# A nanobody against a Burkholderiales pilus formation protein

One glutamate on a strand of the target meets three binder side chains at once: a tyrosine and two arginines. Nearby lie a run of valines and loops bearing both kinds of charge. The target is a pilus formation protein N-terminal domain-containing protein from Burkholderiales, possibly a single domain of it, and the binder is a nanobody. Every structure and every effect on binding described here comes from computation, not experiment.

Target sequence: MLAFGAPAGAQVGVRNFPSDALRATMVVVQPPEIRMDGRTMRLSPGARIFGTTNTVVLSASLVGQELTVNFVADGLGHAHQVWILTPAEAAEKRPRAGDQRNWRTSADGAN

Starting nanobody: DVQLQASGGGSVQAGGSLRLSCVASQNISDDYLVGWYRQVPGSQRERVALIAGWLIKYAGSVEGRFTISRDNAKNSIYLQMNNLKPEDSAVYYCRAMYEKDYWGQGTQVTVSS

A model of the two together, with the target as the first chain:
């Protein structure tokens, strides 16, 4: 279930994404193994990857491609819903997965 | 922040070879997604080669002629370019990504016929 419904009058070709979805550059290495912003991650069992037409794309067909995505992880930290973005969708600013990884270490201490 | 310094470009005749090097300012482990990209003025930057863990991928136009490698002990990424063609002429950029995306300054490769 997509958690975030489209508002009335949503732009054609720009989907609404869950508010907790994160931005990443995804590379599928060998399903279920992927990289999100270079970091090793896994697709969950039953994960769905949606293409730019909002149809499901097989992860094996994406091996080696560099894709700009929004994604939602499950409770085990596996990518469960992934959307391959259009250029218009990629223009929206979103937090990246790495922005939250080292939260407790104050990794952004320059600010 | 990681700073990347690319070198090894130059002018060479078609059929020749060049080896590009990219030295990182700090340790870049196997956790980094690394690659080489190239750009001709007026065009979008295109991926030439990628290392993502054990996966190594090449652009079809360079497969069999180019070899990407990394030496983590030297914080370095390499691109061996053999059998160069005029269409390989471009500025070549190295890239390293782990949570953030880092790019080298580029090194010019010019292949004359």

Residues are numbered sequentially along each chain, without an antibody numbering scheme. The glutamate is target E66, and its partners are the nanobody's framework residues Y37 and R47 and its CDR3 residue R95. All mutations are in the nanobody, and each mutant is compared with the parent sequence, the best design up to that point.

(1) D31S/L33E/L55Q alters CDR1 and CDR2. The backbone of D31 hydrogen-bonds to target R35, L33 rests on target V27, and L55 on target V29 and V63. Predicted binding is far weaker than for the starting sequence, which remains the parent. No reliable complex emerges, plausibly because two polar side chains now face valines that offer them no hydrogen-bonding partner.

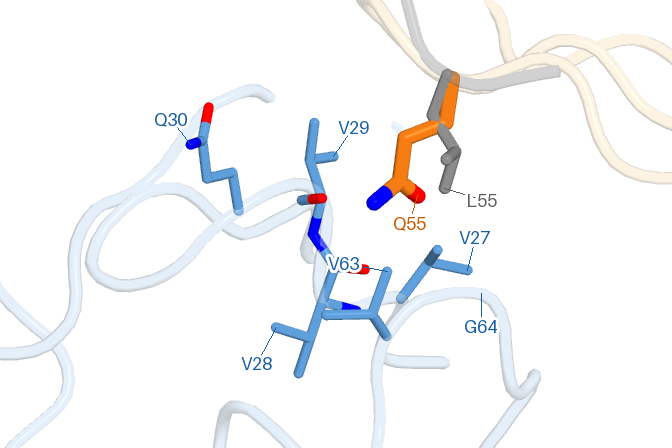
L55Q on the parent's pose near target V29 and V63, with old side chains in gray, new ones in orange and target residues in blue. In every panel, a dashed line is a polar contact in that particular model; the text goes by what most predictions agree on, which may be fewer bonds.

(2) D30N/G53R/W54D replaces two residues that graze target R35, along with W54, which lies against target V29 and Q30. When these mutations are introduced, the modelled complex is much weaker and its geometry uncertain. Like charges may contribute: the new arginine would approach target R35, and the new aspartate target E33.

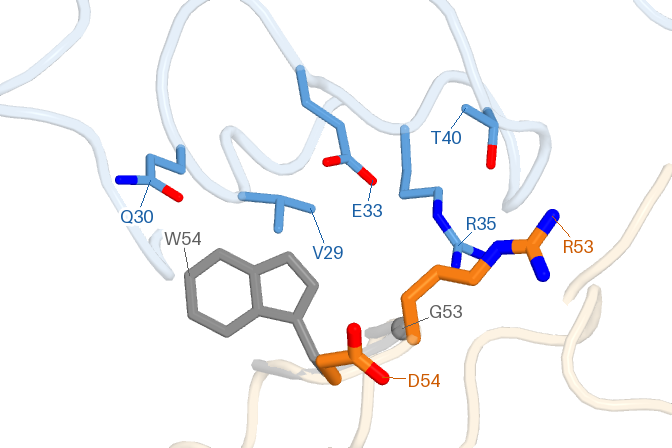
G53R and W54D on the parent's pose, with target V29, Q30, E33 and R35.

(3) G53R/L55M/E99D changes the glycine beside target R35, the leucine on the target valines, and CDR3 residue E99. That glutamate forms salt bridges with target R39 and R101 and a backbone hydrogen bond with target D37. The predicted affinity is severely compromised, and no binding mode can be trusted. Two mutations are conservative, so suspicion falls on G53R, though it is not tested alone.

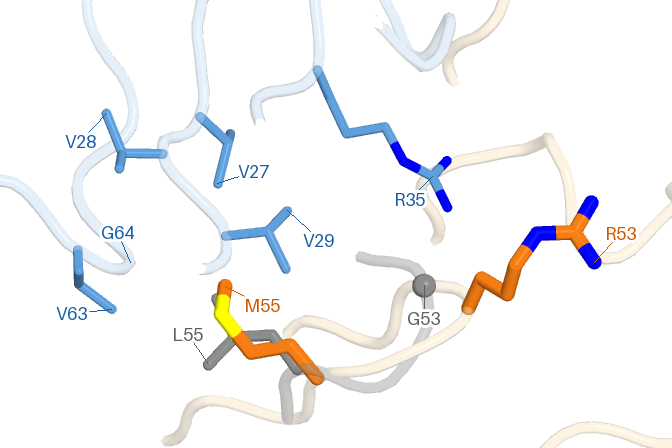
L55M and G53R on the parent's pose, with target V29, R35 and V63.

(4) W54R/Y98D/E99G removes the tryptophan on target V29 and Q30, a tyrosine lying against target R39, and the salt-bridging glutamate. This mutant is expected to associate more readily and becomes the parent sequence. R54 hydrogen-bonds to target Q30 and pairs with target E33, while D98 pairs with target R39. G99 keeps the backbone bond to target D37, which needs no side chain. The new charge pairs probably outweigh those surrendered, but the credit cannot be divided.

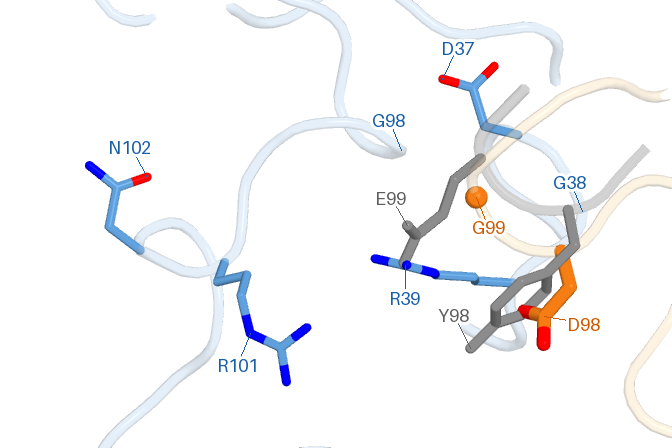
E99G and Y98D near target D37, R39 and R101.

(5) D31W/G53E/K100Y changes the two residues at target R35 and a CDR3 lysine that brushes target D99. The combination is predicted to be highly detrimental, leaving no dependable pose. Glutamate might seem a good partner for the target arginine, but both it and the tryptophan add bulk where room may be scarce.

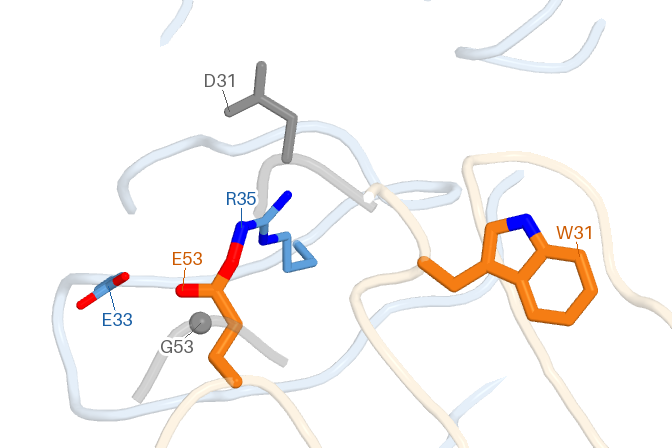
G53E and D31W near target E33 and R35.

(6) D31L/D98Y/G99H replaces the residues bonded to target R35, R39 and D37, respectively. Computed binding strength falls far below the parent's, and the nanobody finds no convincing placement. Tyrosine cannot keep the salt bridge at position 98, and histidine may disturb the backbone approach at 99. The starting design accommodates large side chains at both, however, so size alone is a poor explanation.

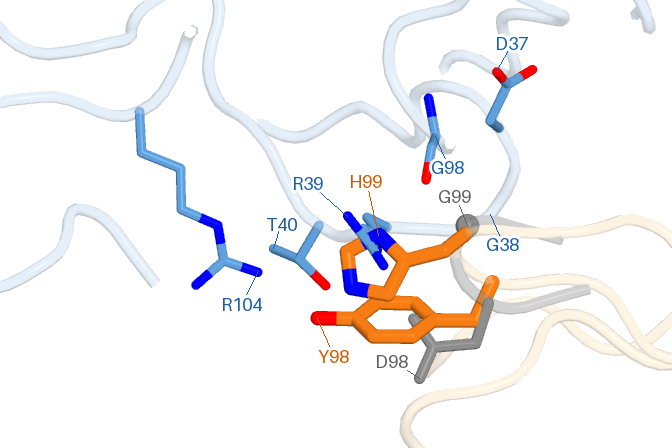
G99H and D98Y on the parent's pose, with target D37, G38 and R39.

(7) R54G/M97K removes the arginine that engages target Q30 and E33, and changes the CDR3 methionine resting on target D37 and G38. The predicted complex is weaker, so the parent stands. G54 only skims target V29, while K97 touches the same residues as methionine without forming a salt bridge to the aspartate. Loss of the arginine's polar contacts is the likelier cause.

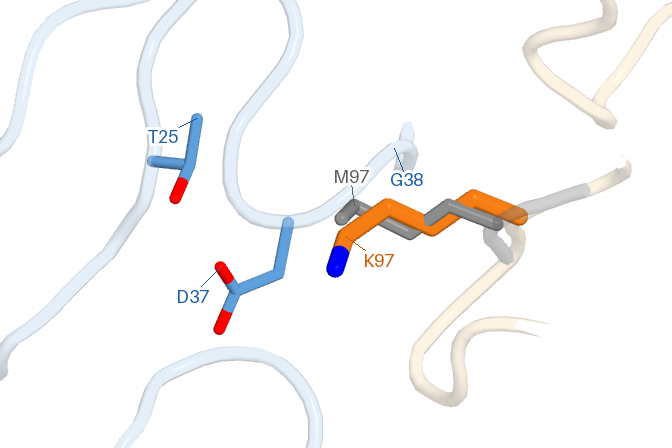
M97K beside target T25, D37 and G38.

(8) L33F/L50E/G53I alters the leucine on target V27 and G38, a CDR2 leucine lightly touching target V27 and G64, and the glycine by target R35. Modelled affinity drops steeply, with no well-defined complex. Two larger side chains may crowd the interface, while the glutamate risks losing its hydration against a valine.

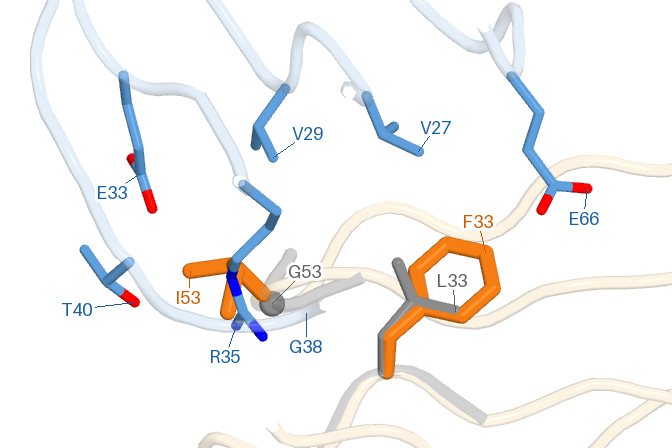
L33F and G53I on the parent's pose, with target V27, R35 and G38.

(9) L33D/G53Q/L55Y changes the leucines covering target V27 and V29, together with the glycine near target R35. The mutant is predicted to associate far less readily, and its position on the target is unresolved. Aspartate is a poor match for a valine surface, and the other two mutations may demand more space than exists.

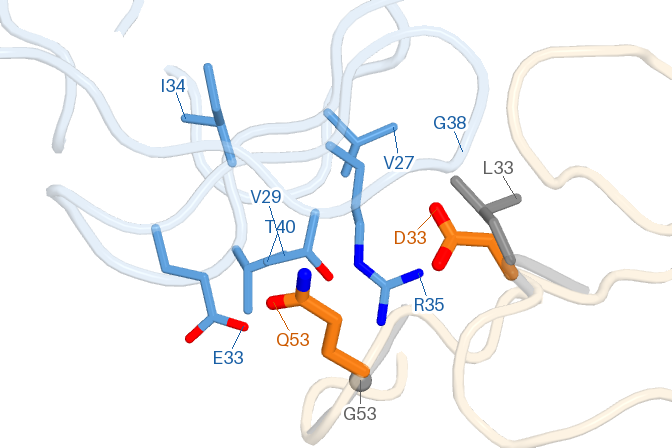
L33D and G53Q on the parent's pose, with target V27, V29 and R35.

(10) D30Q/A52E concerns two marginal contacts: D30 grazes target R35, and A52 in CDR2 sits close to target V27, V29 and R35. The pair is predicted to be very harmful to binding and yields no credible pose. A small side chain with few contacts may still occupy a tight space, and glutamate at 52 would push a charge toward two valines.

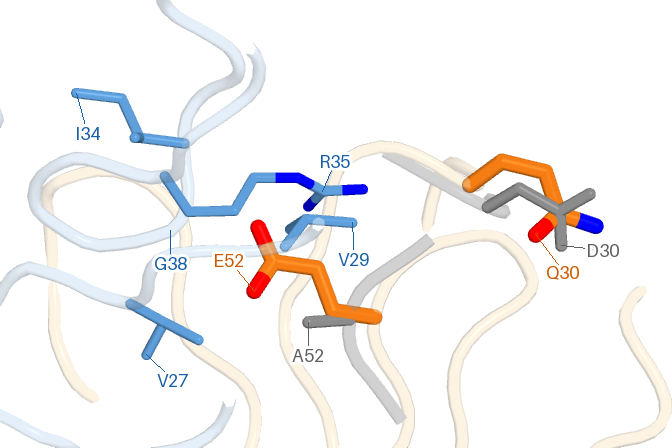
A52E and D30Q on the parent's pose, with target V27, V29 and R35.

(11) D30Q/G53E/M97L changes two residues on the fringe of target R35 and the methionine on target D37 and G38. Binding again seems much weaker in the model. All three replacements keep their predecessors' contacts, and E53 makes no salt bridge with target R35. Nanobody R54 no longer lies against target Q30, but the contacts do not explain so large a loss.

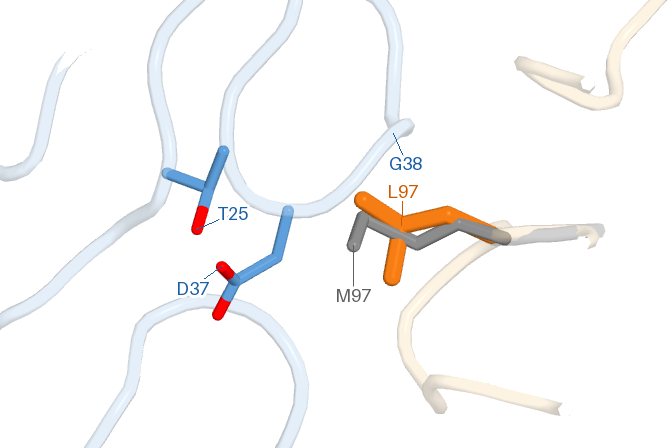
M97L beside target T25, D37 and G38.

(12) L33H/K57R/M97Q alters the leucine on target V27 and G38, a CDR2 lysine near target V63 and G64, and the methionine on target D37 and G38. The computed complex is far weaker. H33 adds a contact with target R35, R57 settles on target G64, and Q97 shifts to target T25. Meanwhile, the bonds from nanobody D31 to target R35 and from D98 to target R39 disappear. Polar side chains at 33 and 97 may fill these positions less well than nonpolar ones.

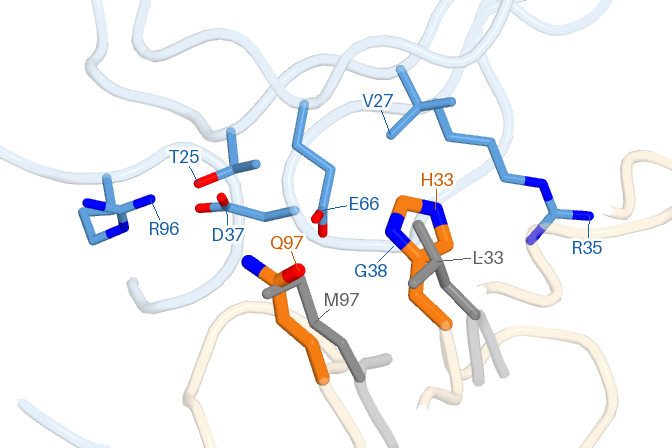
L33H and M97Q near target T25, V27, R35 and G38.

(13) M97F/G99S replaces that methionine and the glycine whose backbone bonds to target D37. Predicted affinity improves, and this mutant becomes the parent sequence. F97 lies across target T25 and D37, S99 hydrogen-bonds to target D99, and nanobody A52 closes onto target V27. The broad ring plausibly gives a better fit, though the serine may contribute. The same two bonds from nanobody D31 and D98 are lost here, so neither appears essential.

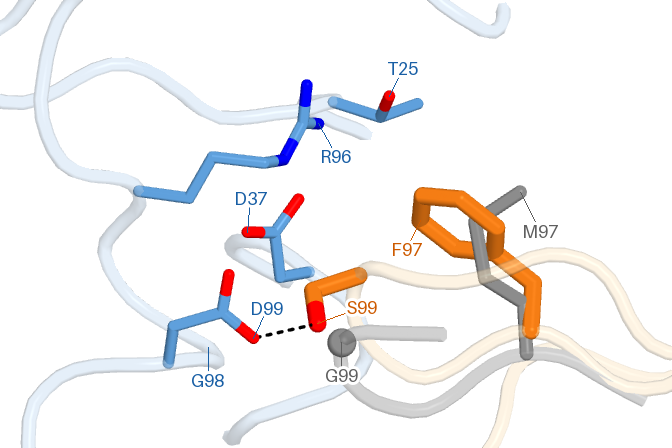
G99S and M97F near target T25, D37 and D99, with the old binder laid onto the new pose.

(14) D30T/D31L/R54Y changes D30, whose backbone now bonds to target R35; D31, loosely adjoining target R35 and R39; and the arginine at target Q30 and E33. The mutant is expected to associate much less readily, and no secure pose is found. Tyrosine cannot supply the salt bridge, and CDR1 loses two negative charges near target arginines. Either could matter.

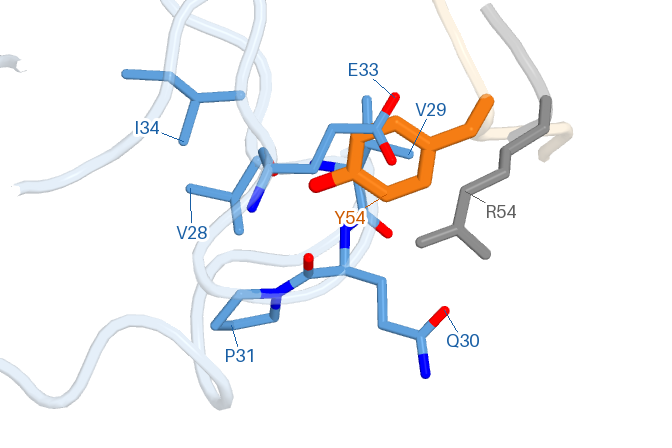
R54Y on the parent's pose, with target V29, Q30 and E33.

(15) D31E/V34L/S99G lengthens the aspartate near target R39, enlarges a CDR1 valine with no steady target contact, and removes the serine bonded to target D99. The set is predicted to be beneficial and is carried forward as the parent sequence. E31 lies against target R39 without a defined salt bridge, and the backbone of G99 hydrogen-bonds to target R96. Longer reach at 31 and flexibility at 99 may both help. L34 still has no steady target contact, so any effect it has is probably indirect.

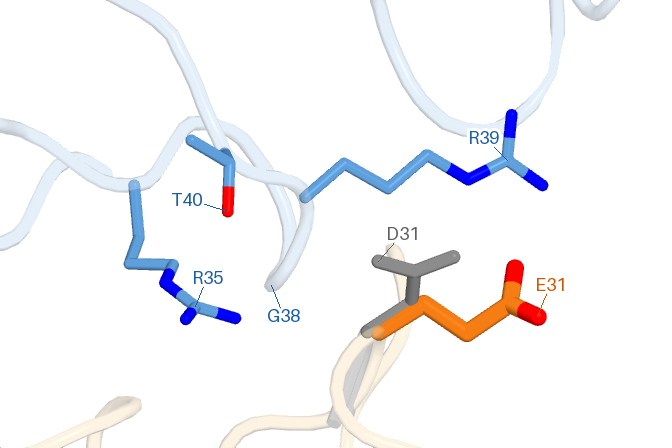
D31E near target R35, R39 and T40.

(16) E31D/R54K/G99E alters the glutamate on target R39, the arginine at target Q30 and E33, and the glycine bonded to target R96. Predicted binding is far weaker than for the parent. D31 and K54 preserve the earlier contacts. E99 bonds to the backbone of target G98, but its charge sits close to target D37 and D99, without the salt bridges it has in the starting design. Repulsion is the likely cost.

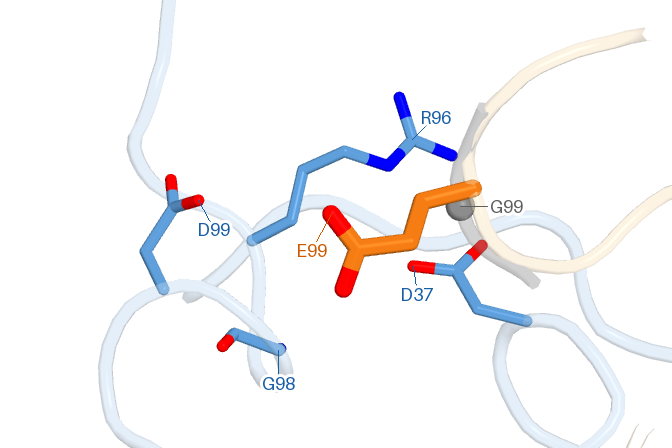
G99E among target D37, R96, G98 and D99.

(17) L33V/L55V/F97Y shortens the leucine on target V27, R35 and G38 and the leucine on target V29 and V63. It also adds a hydroxyl to the ring on target T25 and D37. The modelled complex is much weaker, and the parent is retained. Y97 gains hydrogen bonds to target T25, D37 and R96, but V33 loses target V27, V55 trades target V63 for G64, and nanobody R47 loses its bond to the G64 backbone. The new hydrogen bonds seemingly cannot repay the poorer nonpolar fit.

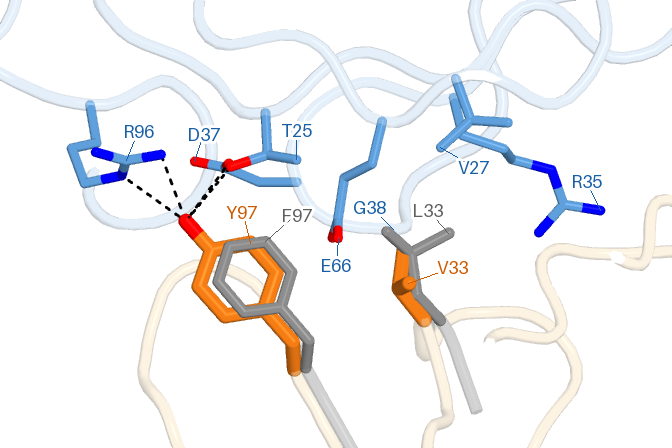
F97Y and L33V near target T25, V27, D37 and R96.

The best design overall is mutant 15, which carries D31E/V34L/W54R/M97F/Y98D/E99G relative to the start. It is predicted to bind far better than the starting nanobody, through a confidently modelled interface.

Final nanobody: DVQLQASGGGSVQAGGSLRLSCVASQNISDEYLLGWYRQVPGSQRERVALIAGRLIKYAGSVEGRFTISRDNAKNSIYLQMNNLKPEDSAVYYCRAFDGKDYWGQGTQVTVSS

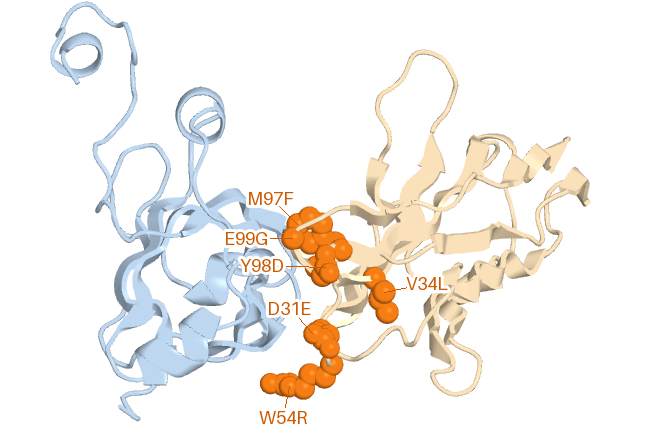
The final complex, with the target in pale blue, the nanobody in pale orange and the side chains that differ from the start as orange spheres.

Against this target, the predictions favor a nonpolar core bordered by matched charges. Leucines at nanobody positions 33 and 55, with alanine at 52, cover target V27, V29 and V63, and phenylalanine at 97 covers target T25 and D37. Arginine at 54 serves target Q30 and E33, while glutamate at 31 lies against target R39. Nanobody Y37, R47 and R95 hold target E66 in both the starting and final designs, although no mutant tests them. Backbone hydrogen bonds from position 30 to target R35 and from glycine 99 to target R96 complete the interface.

The predictions disfavor polar or shorter replacements for the two leucines, any side chain in place of glycine 53, a large charged residue at 52, and an acid at 99 where it faces target D37 and D99. Because every mutant combines several changes, these preferences are inferred from patterns across mutants.